A phenylalanine sits on a strand of the target, a bacterial YhcH/YjgK/YiaL family protein, offering its aromatic ring amid loops rich in polar side chains. A 78-residue minibinder meets this site mainly with its first helix and first strand. Every structure and binding outcome here is computed, and none is measured.

Target sequence: MIIDILENAHKYSGLSANFATGLRYLQSDAWHDLPVGTHQIDGDNVYLMVQAYDSIPKAELQWEAHHNYCDIQYVASGAEQMGFGQLADFTISVPYNDKNDVYFLEGQGQFIKVPAGSFTIFMPQDVHIPRAAIDDKPTPVKKLVFKIRV

Starting binder: REARLTKAIIRSLLQHEFDVFELKDGDGKLAYRLQREGDNVIISYRDKKGEMRAITLPKSATLDEAVDKADEAIRAGQ

Predicted complex (target, then binder):
């Protein structure tokens, strides 16, 4: 798991070619006018979800993980908390769904504030919860979620 | 062991906007299905008698209303 500011995104391009593609796109102007929805950047290798929502009290959210994609989650406006935990501290509650590249878990993790201008990286081993409200107070968030194929 | 569709999981499925999500029981039989049909989301579940039931969540419902309605129907049927 990584958390950093947009200014430093280039420091992580060495993770893979798909990460380099996604992080370069994030540091460009290409996404600023994209509507809410899913946008292909490099076929199934790199795609972007533009999201707008109100953050949610963390007790109402579900721990999740993926097998085939890493996440780059950039907060474009507003702020939220994101939960992170190590896979060994969790029990799978809903088995892996290969069509949707997701499974759900129960356990305990840590929550970190992610303000506008910051991004997180979640690898397949990173159990996470996005969209959590700071102080359990819902606020509007605009977020970019890049799906980076392993 | 049989997986359960809790309020938090229902919320996550609705937020992900998956077109179809299926969850099978330990015997490999369909236990839950979430499916988008036009403006609606249909959640199918197996009741305590073993029969497949469904509820329809209209696009006009808020996320919270949809989650509560789905959870209430599933819990009442199980």
């Amino acid at each position: 798991m990584i958390i950093d500011i947009l200014e430093n995104a280039h420091k992580y391009s060495g993770l893979s070619a798909n990460f380099a593609t996604g992080l370069r796109y994030l540091q460009s102007d290409a996404w600023h006018d994209l509507p809410v929805g899913t946008h292909q950047i490099d076929g199934d290798n790199v795609y972007l979800m533009v999201q707008a929502y109100d953050s949610i009290p963390k007790a109402e959210l579900q721990w999740e993980a993926h097998h085939n994609y890493c996440d780059i989650q950039y907060v474009a406006s507003g702020a939220e908390q994101m939960g992170f935990g190590q896979l060994a501290d969790f029990t799978i509650s809903v088995p892996y769904n290969d069509k949707n590249d997701v499974y759900f878990l129960e356990g305990q993790g840590q929550f970190i504030k992610v303000p506008a201008g910051s991004f997180t990286i979640f690898m397949p081993q990173d159990v996470h919860i996005p969209r959590a409200a700071i102080d359990d107070k819902p606020t509007p968030v605009k977020k970019l979620v890049f799906k980076i194929r392993v | 062991r049989e997986a359960r569709l809790t309020k938090a999981i229902i919320r996550s499925l609705l937020q992900h906007e998956f077109d179809v999500f299926e969850l099978k029981d330990g015997d490999g039989k369909l236990a839950y299905r979430l499916q988008r049909e036009g403006d609606n989301v249909i959640i199918s579940y197996r009741d305590k008698k073993g029969e497949m039931r469904a509820i329809t969540l209209p696009k006009s419902a808020t996320l919270d209303e949809a989650v509560d309605k789905a959870d209430e129907a599933i819990r009442a049927g199980q």

The starting design serves as the first running best. Trial 1 makes Ile9Val, Leu13Met and Gln15Leu in its first helix. Ile9 packs against target Gln62 and Phe104, Leu13 against Phe104, and Gln15 against Arg131. Following these changes, the modelled complex shows improved binding. Val9 now meets target Gln62 and Val94, Met13 keeps Phe104, and Leu15 adds Ile56 to Arg131. Binder Arg11 and Ser12 gain hydrogen bonds to the target backbone. Leucine plausibly suits the nonpolar Ile56 better than glutamine does, though no change is isolated. All three carry forward.

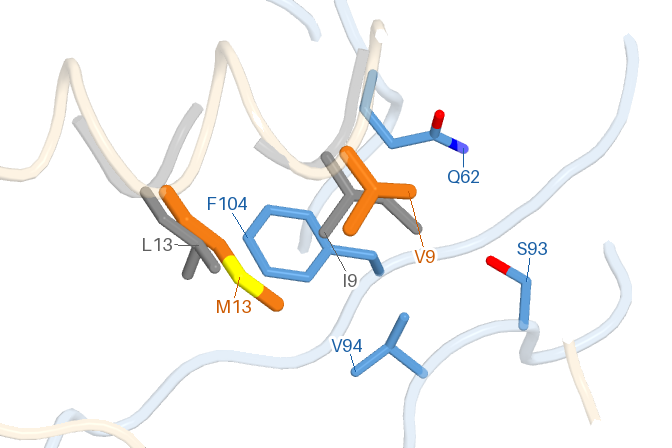
Ile9Val and Leu13Met near target Gln62, Val94 and Phe104, with old side chains gray, new ones orange and target residues blue. Only one of the repeated predictions is pictured each time, with dashes for its possible hydrogen bonds; the description keeps to bonds found in a majority of the models.

Trial 2 makes Val9Asn, Phe18Tyr and Phe21Tyr. Val9 touches target Gln62 and Val94, Phe18 rests on Asn100 and Val102, and Phe21 lies among Val94, Asn97, Asn100 and Phe104. The predicted outcome, against the running best, is a large loss. No reliable pose emerges. Each change adds a polar group to a nonpolar contact, which may be costly to bury.

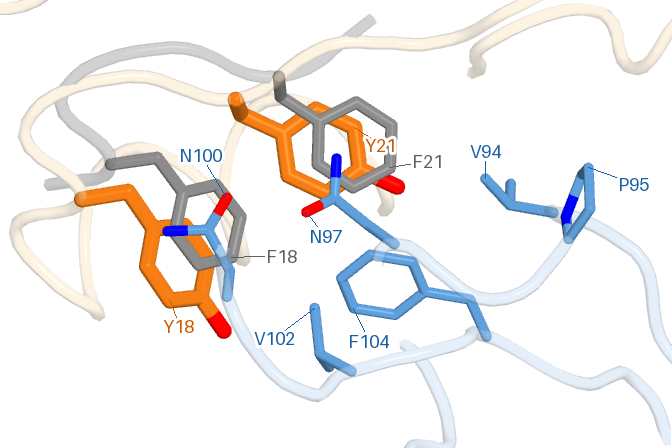
Phe21Tyr and Phe18Tyr near target Val94, Asn97, Asn100, Val102 and Phe104.

Trial 3 pairs Leu5Phe with Phe18Lys. Leu5 only grazes target Val94, while Phe18 covers Asn100 and Val102. With this pair, predicted affinity drops sharply. Phe5 finds no lasting contact, and Lys18 keeps only target Asn100. A flexible, charged chain is probably a poor substitute for a ring over Val102.

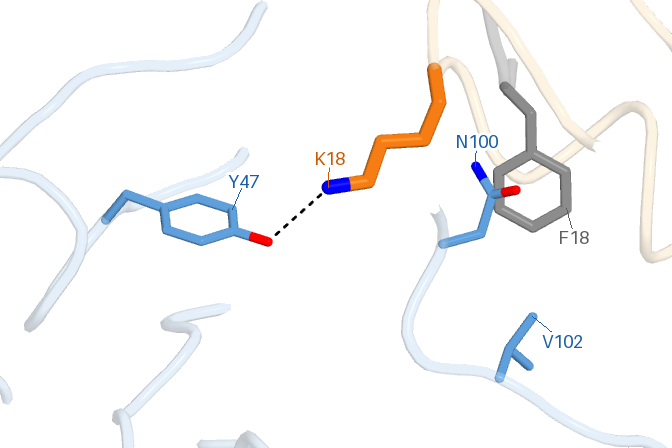
Phe18Lys near target Tyr47, Asn100 and Val102.

Trial 4 makes Arg11Leu and Glu22Tyr. Arg11 packs against target Ile56 and Glu60, forming both a salt bridge with Glu60 and a hydrogen bond to its backbone. Glu22 makes a backbone hydrogen bond to target Asn97. This variant is expected to bind far more weakly than the running best. Its placement is uncertain, but leucine can supply neither the charge nor the side-chain hydrogen bond of arginine, a likely part of the cost.

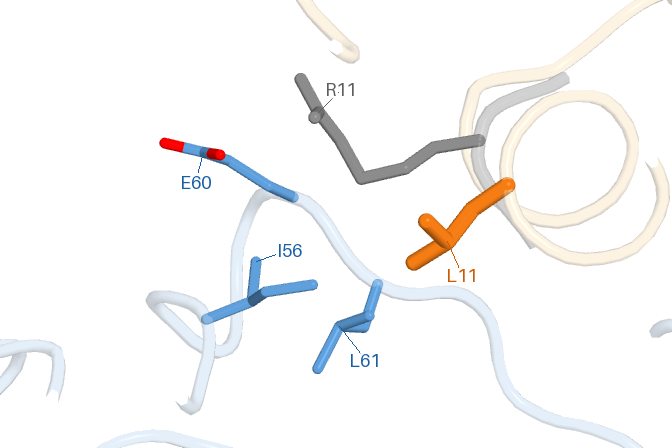
Arg11Leu, laid onto the earlier design's pose, near target Ile56, Glu60 and Leu61.

Trial 5 combines Ala8Phe, Leu15Ala and Phe21Tyr. Ala8 touches target Leu61, Leu15 spans Ile56 and Arg131, and Phe21 occupies the patch around Val94 and Phe104. Following these changes, the complex shows badly impaired binding in the prediction. No dependable pose results. Crowding at position 8, lost packing at 15 and the hydroxyl at 21 could each contribute.

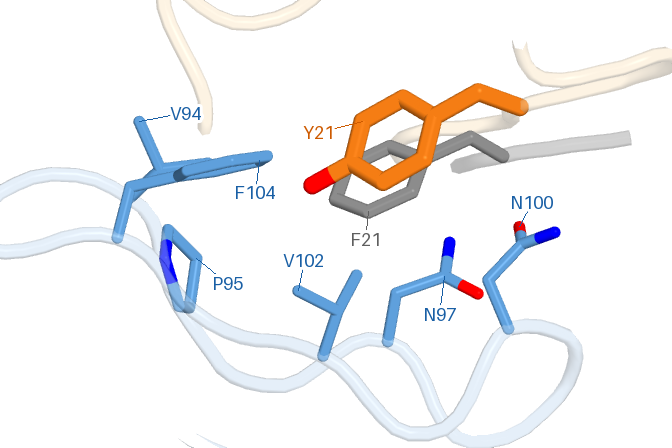
Phe21Tyr near target Val94, Asn97, Asn100 and Phe104.

Trial 6 makes Ser12Gly, Phe21Tyr and Glu22Lys. Ser12 touches target Phe104 and hydrogen-bonds to the backbone of Gln62, Phe21 also meets Phe104, and the backbone of Glu22 bonds to Asn97. The computed outcome relative to the running best is a heavy loss. The binder shifts: Gly12 hardly reaches target Phe104, Tyr21 trades it and both asparagines for Pro95 while keeping Val94, and Lys22 holds no steady contact. Tyr21 recurs in three poor variants, suggesting that the patch disfavors a hydroxyl, although other changes always accompany it.

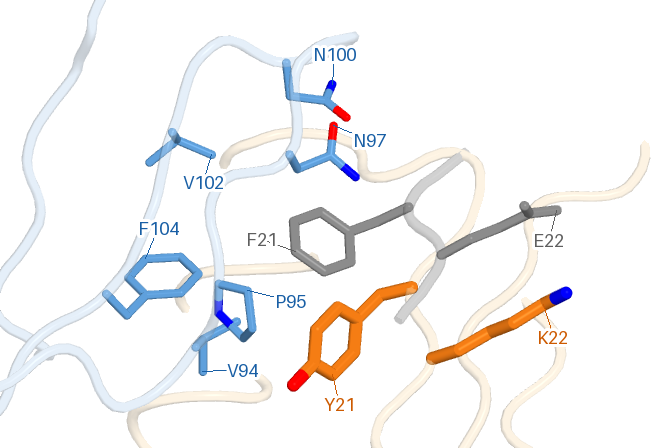
Phe21Tyr and Glu22Lys near target Val94, Pro95, Asn97 and Phe104.

Trial 7 makes Val9Ile, Ser12Asp and Leu23Asp. Val9 contacts target Gln62 and Val94, Ser12 contacts Gln62 and Phe104, and Leu23 rests on Pro95. In this case, affinity is predicted to fall steeply. Ile9 touches only target Phe104, and Asp23 merely brushes Val94 and Pro95. Asp12 gains a salt bridge with target Arg131 but sits near the like-charged Glu64, which loses its hydrogen bond to binder His16. Repulsion and lost nonpolar packing seem to outweigh the new ion pair.

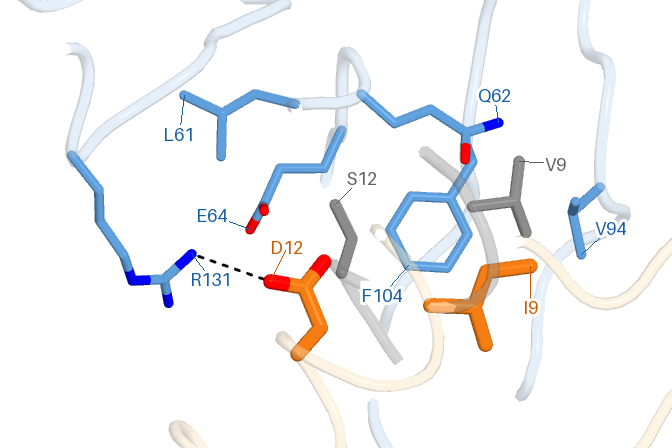
Ser12Asp and Val9Ile near target Gln62, Glu64, Phe104 and Arg131.

Trial 8 pairs Phe21Val with Leu63Ala. Phe21 packs against target Val94, Asn97, Asn100 and Phe104, whereas Leu63, in the binder's second helix, just skims Ile56. The variant is modelled to bind much more weakly than the running best. It has no trustworthy pose. Valine is probably too small to fill the ring's space, and trimming Leu63 may also loosen the binder's fold.

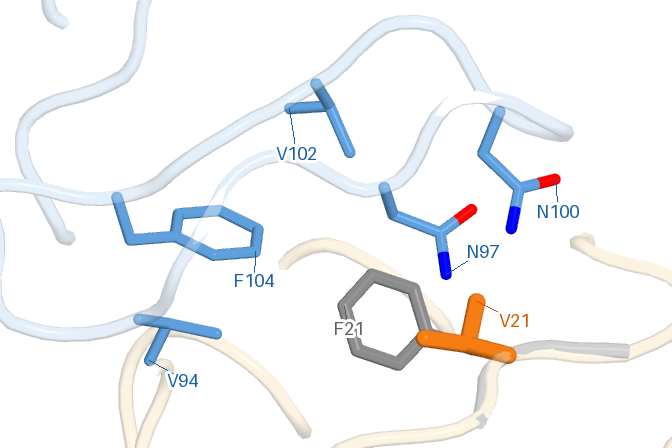
Phe21Val, laid onto the earlier design's pose, near target Val94, Asn97 and Phe104.

Trial 9 makes Val20Leu and Leu34Tyr. Val20, in the first strand, forms a backbone hydrogen bond to target Asn100, while Leu34, in the second, has no consistent target contact. Following this pair, the complex shows improved predicted binding. Leu20 keeps the bond and reaches target Lys99, perhaps using its extra length to lie against the lysine's hydrocarbon stem. Tyr34 stays off the target, though it could act indirectly. Elsewhere, binder Val9 gains target Phe104 as Met13 leaves it, Ala8 moves from target Leu61 to Gln62, and Ser12 loses its hydrogen bond. Both changes enter the running best.

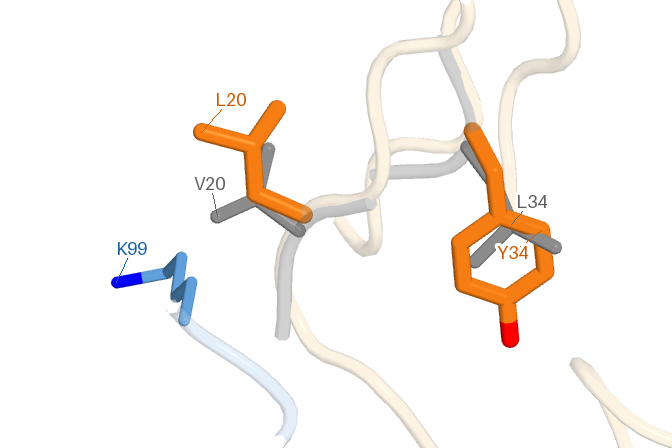
Val20Leu and Leu34Tyr, with target Lys99.

Trial 10 makes Ala8Ile and Leu20Thr. Ala8 touches target Gln62, and Leu20 holds Lys99 and Asn100. Compared with the running best, the predicted result is a large loss. The binder cannot be placed with confidence. Isoleucine may crowd position 8, as phenylalanine may have done, and the shorter, polar threonine probably gives up the packing against target Lys99.

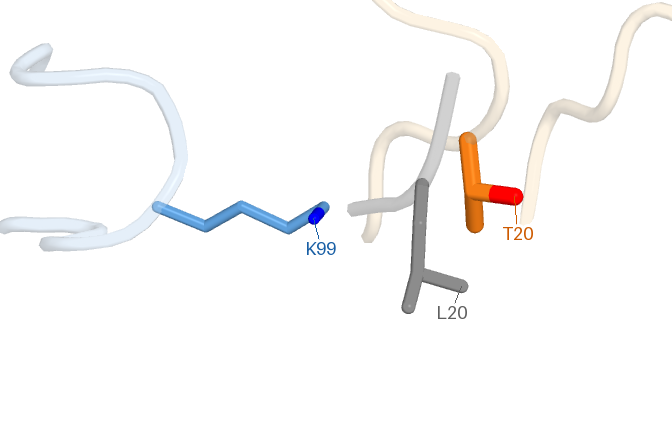
Leu20Thr, laid onto the earlier design's pose, beside target Lys99.

Trial 11 makes His16Asn and Asp64Tyr. His16 hydrogen-bonds to target Glu64, and the binder's Asp64 lies near the like-charged target Glu60. With these changes, affinity is expected to decrease greatly. No convincing pose remains. Asparagine may be too short to preserve the bond, or tyrosine too bulky, and any relief of repulsion does not appear to compensate.

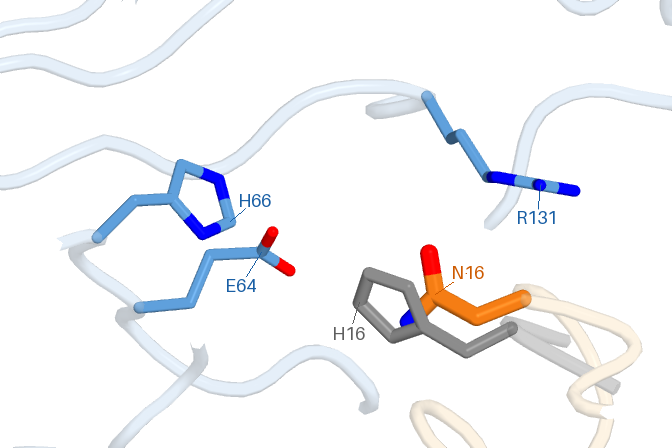
His16Asn near target Glu64, His66 and Arg131.

Trial 12 makes Met13Leu, Pro58Ser and Gly77Ala, at positions that currently lack steady target contact. The variant is predicted to bind on par with the running best. Leu13 regains target Phe104 without evident benefit, and the other two remain off the interface. The running best stands.

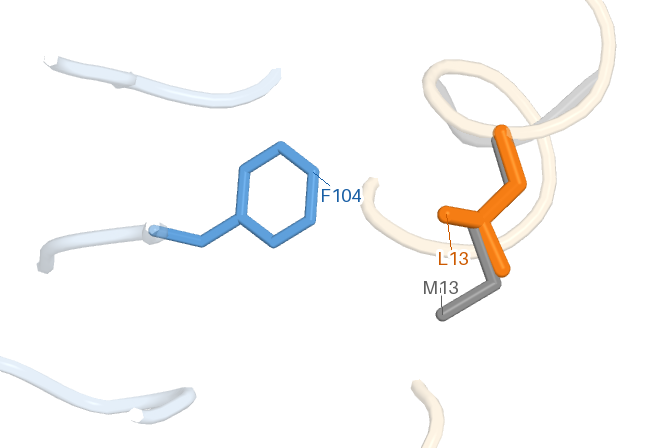
Met13Leu beside target Phe104.

Trial 13 pairs Arg4Lys with Met13Leu, and neither old residue contacts the target steadily. Following these changes, the modelled complex shows essentially unchanged binding. Lys4 grazes target Ser93 and Val94, and Leu13 again meets Phe104. Position 13 seems to accept either nonpolar chain, and neither change is kept.

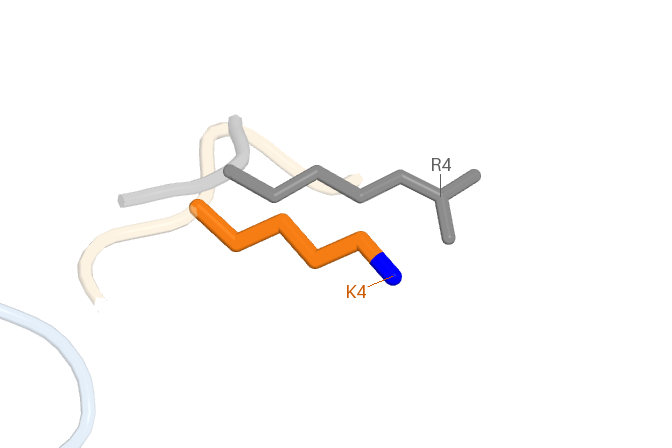
Arg4Lys, with no target residue close enough to be drawn.

Trial 14 makes Arg11Lys and Leu15Gly. Arg11 engages target Ile56 and Glu60, and Leu15 lies across Ile56 and Arg131. The computed outcome against the running best is a severe loss. The pose is unresolved. Lysine retains the charge but lacks arginine's broad hydrogen-bonding group, while glycine removes a packing side chain and may weaken the helix, so either could be responsible.

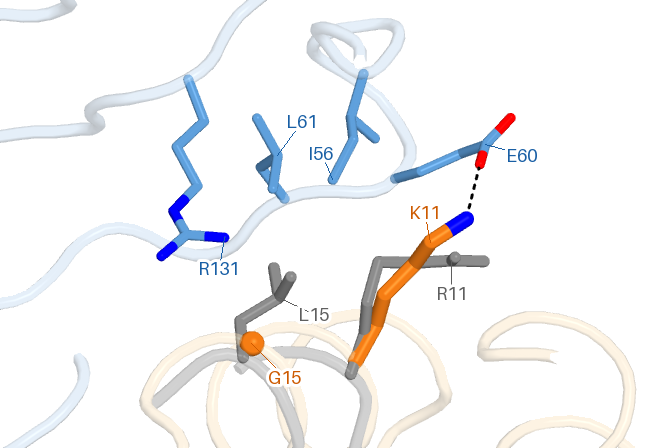
Arg11Lys and Leu15Gly near target Ile56, Glu60 and Arg131.

Trial 15 makes Phe18Leu, Leu20Tyr and Phe21Gln. Phe18 covers target Asn100 and Val102, Leu20 meets Lys99 and Asn100, and Phe21 touches Val94, Asn97 and Phe104. Here predicted affinity falls a long way. Leu18 trades target Val102 for Asn97, Tyr20 leaves Lys99 and moves its backbone bond to Asn97, and Gln21 keeps only Val94. Removing both phenylalanines probably leaves the target's nonpolar surface poorly covered.

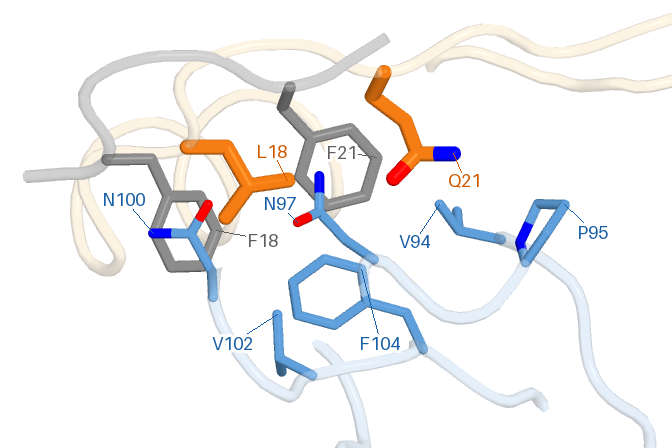
Phe21Gln and Phe18Leu near target Val94, Asn97, Asn100, Val102 and Phe104.

Trial 16 pairs Val9Ser with Phe18Asp. Val9 packs against target Gln62, Val94 and Phe104, and Phe18 against Asn100 and Val102. This variant is expected to show far weaker binding than the running best. Ser9 retains only target Gln62, Asp18 scarcely touches Asn100, and binder Leu20 loses its backbone bond. Both small polar residues lose the nonpolar partners, which likely explains much of the decline.

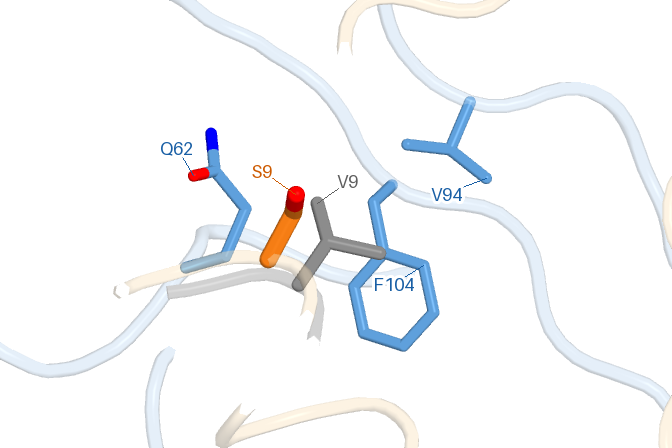
Val9Ser near target Gln62, Val94 and Phe104.

Trial 17 makes Arg1Met, Ala3Pro and Arg4Lys in the binder's N-terminal loop, where none of these residues holds a lasting target contact. Following these changes, predicted binding is about the same. The new residues also stay off the target, presumably why they matter little, and they are not kept.

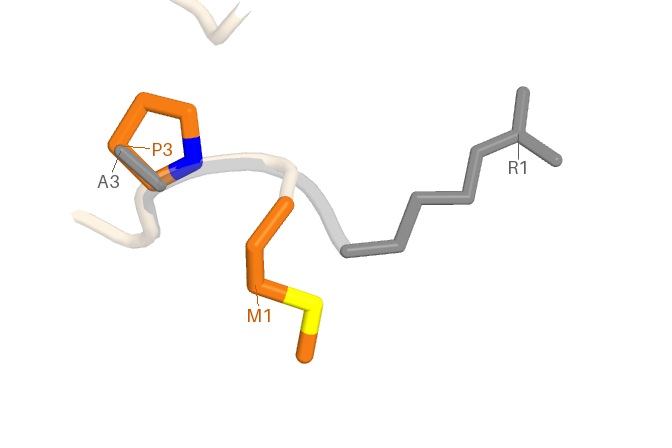
Arg1Met and Ala3Pro, with no target residue close enough to be drawn.

The overall best is the design from trial 9, carrying Ile9Val, Leu13Met, Gln15Leu, Val20Leu and Leu34Tyr. It is predicted to bind better than the start, with a confidently modelled interface.

Final binder: REARLTKAVIRSMLLHEFDLFELKDGDGKLAYRYQREGDNVIISYRDKKGEMRAITLPKSATLDEAVDKADEAIRAGQ

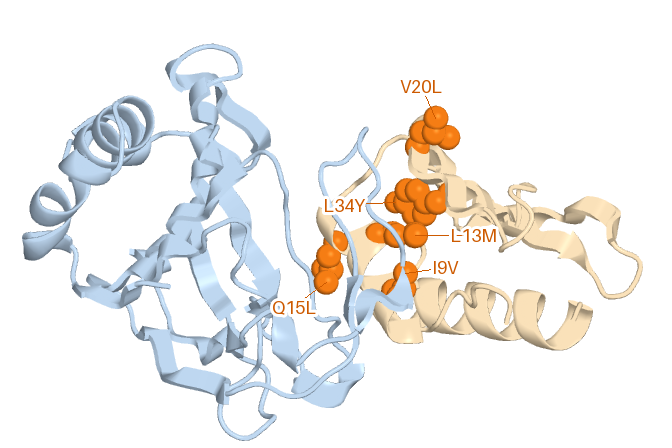
The whole final complex, with the target pale blue, the binder pale orange and side chains that differ from the start as orange spheres.

Because every trial combines changes, preferences at single positions remain inferences. The predictions favor nonpolar cover for target Val94, Val102 and Phe104, supplied by valine at binder position 9 and phenylalanines at 18 and 21. They favor leucine at 15 against target Ile56 and Arg131, at 20 against Lys99, and at 23 against Pro95. The favored polar anchors are binder Arg11 with target Glu60, binder His16 with target Glu64, and the backbone at position 20 with target Asn100. Small residues appear to suit binder positions 8 and 12, here alanine and serine, while 13 accepts leucine or methionine and the changes at 1, 3, 4, 58 and 77 make little difference. The predictions argue against bulk at 8, polar side chains at 9, aspartate at 12 or 23, glycine at 12, shrinking 15, and replacing Arg11, His16 or either phenylalanine, even with a close chemical relative.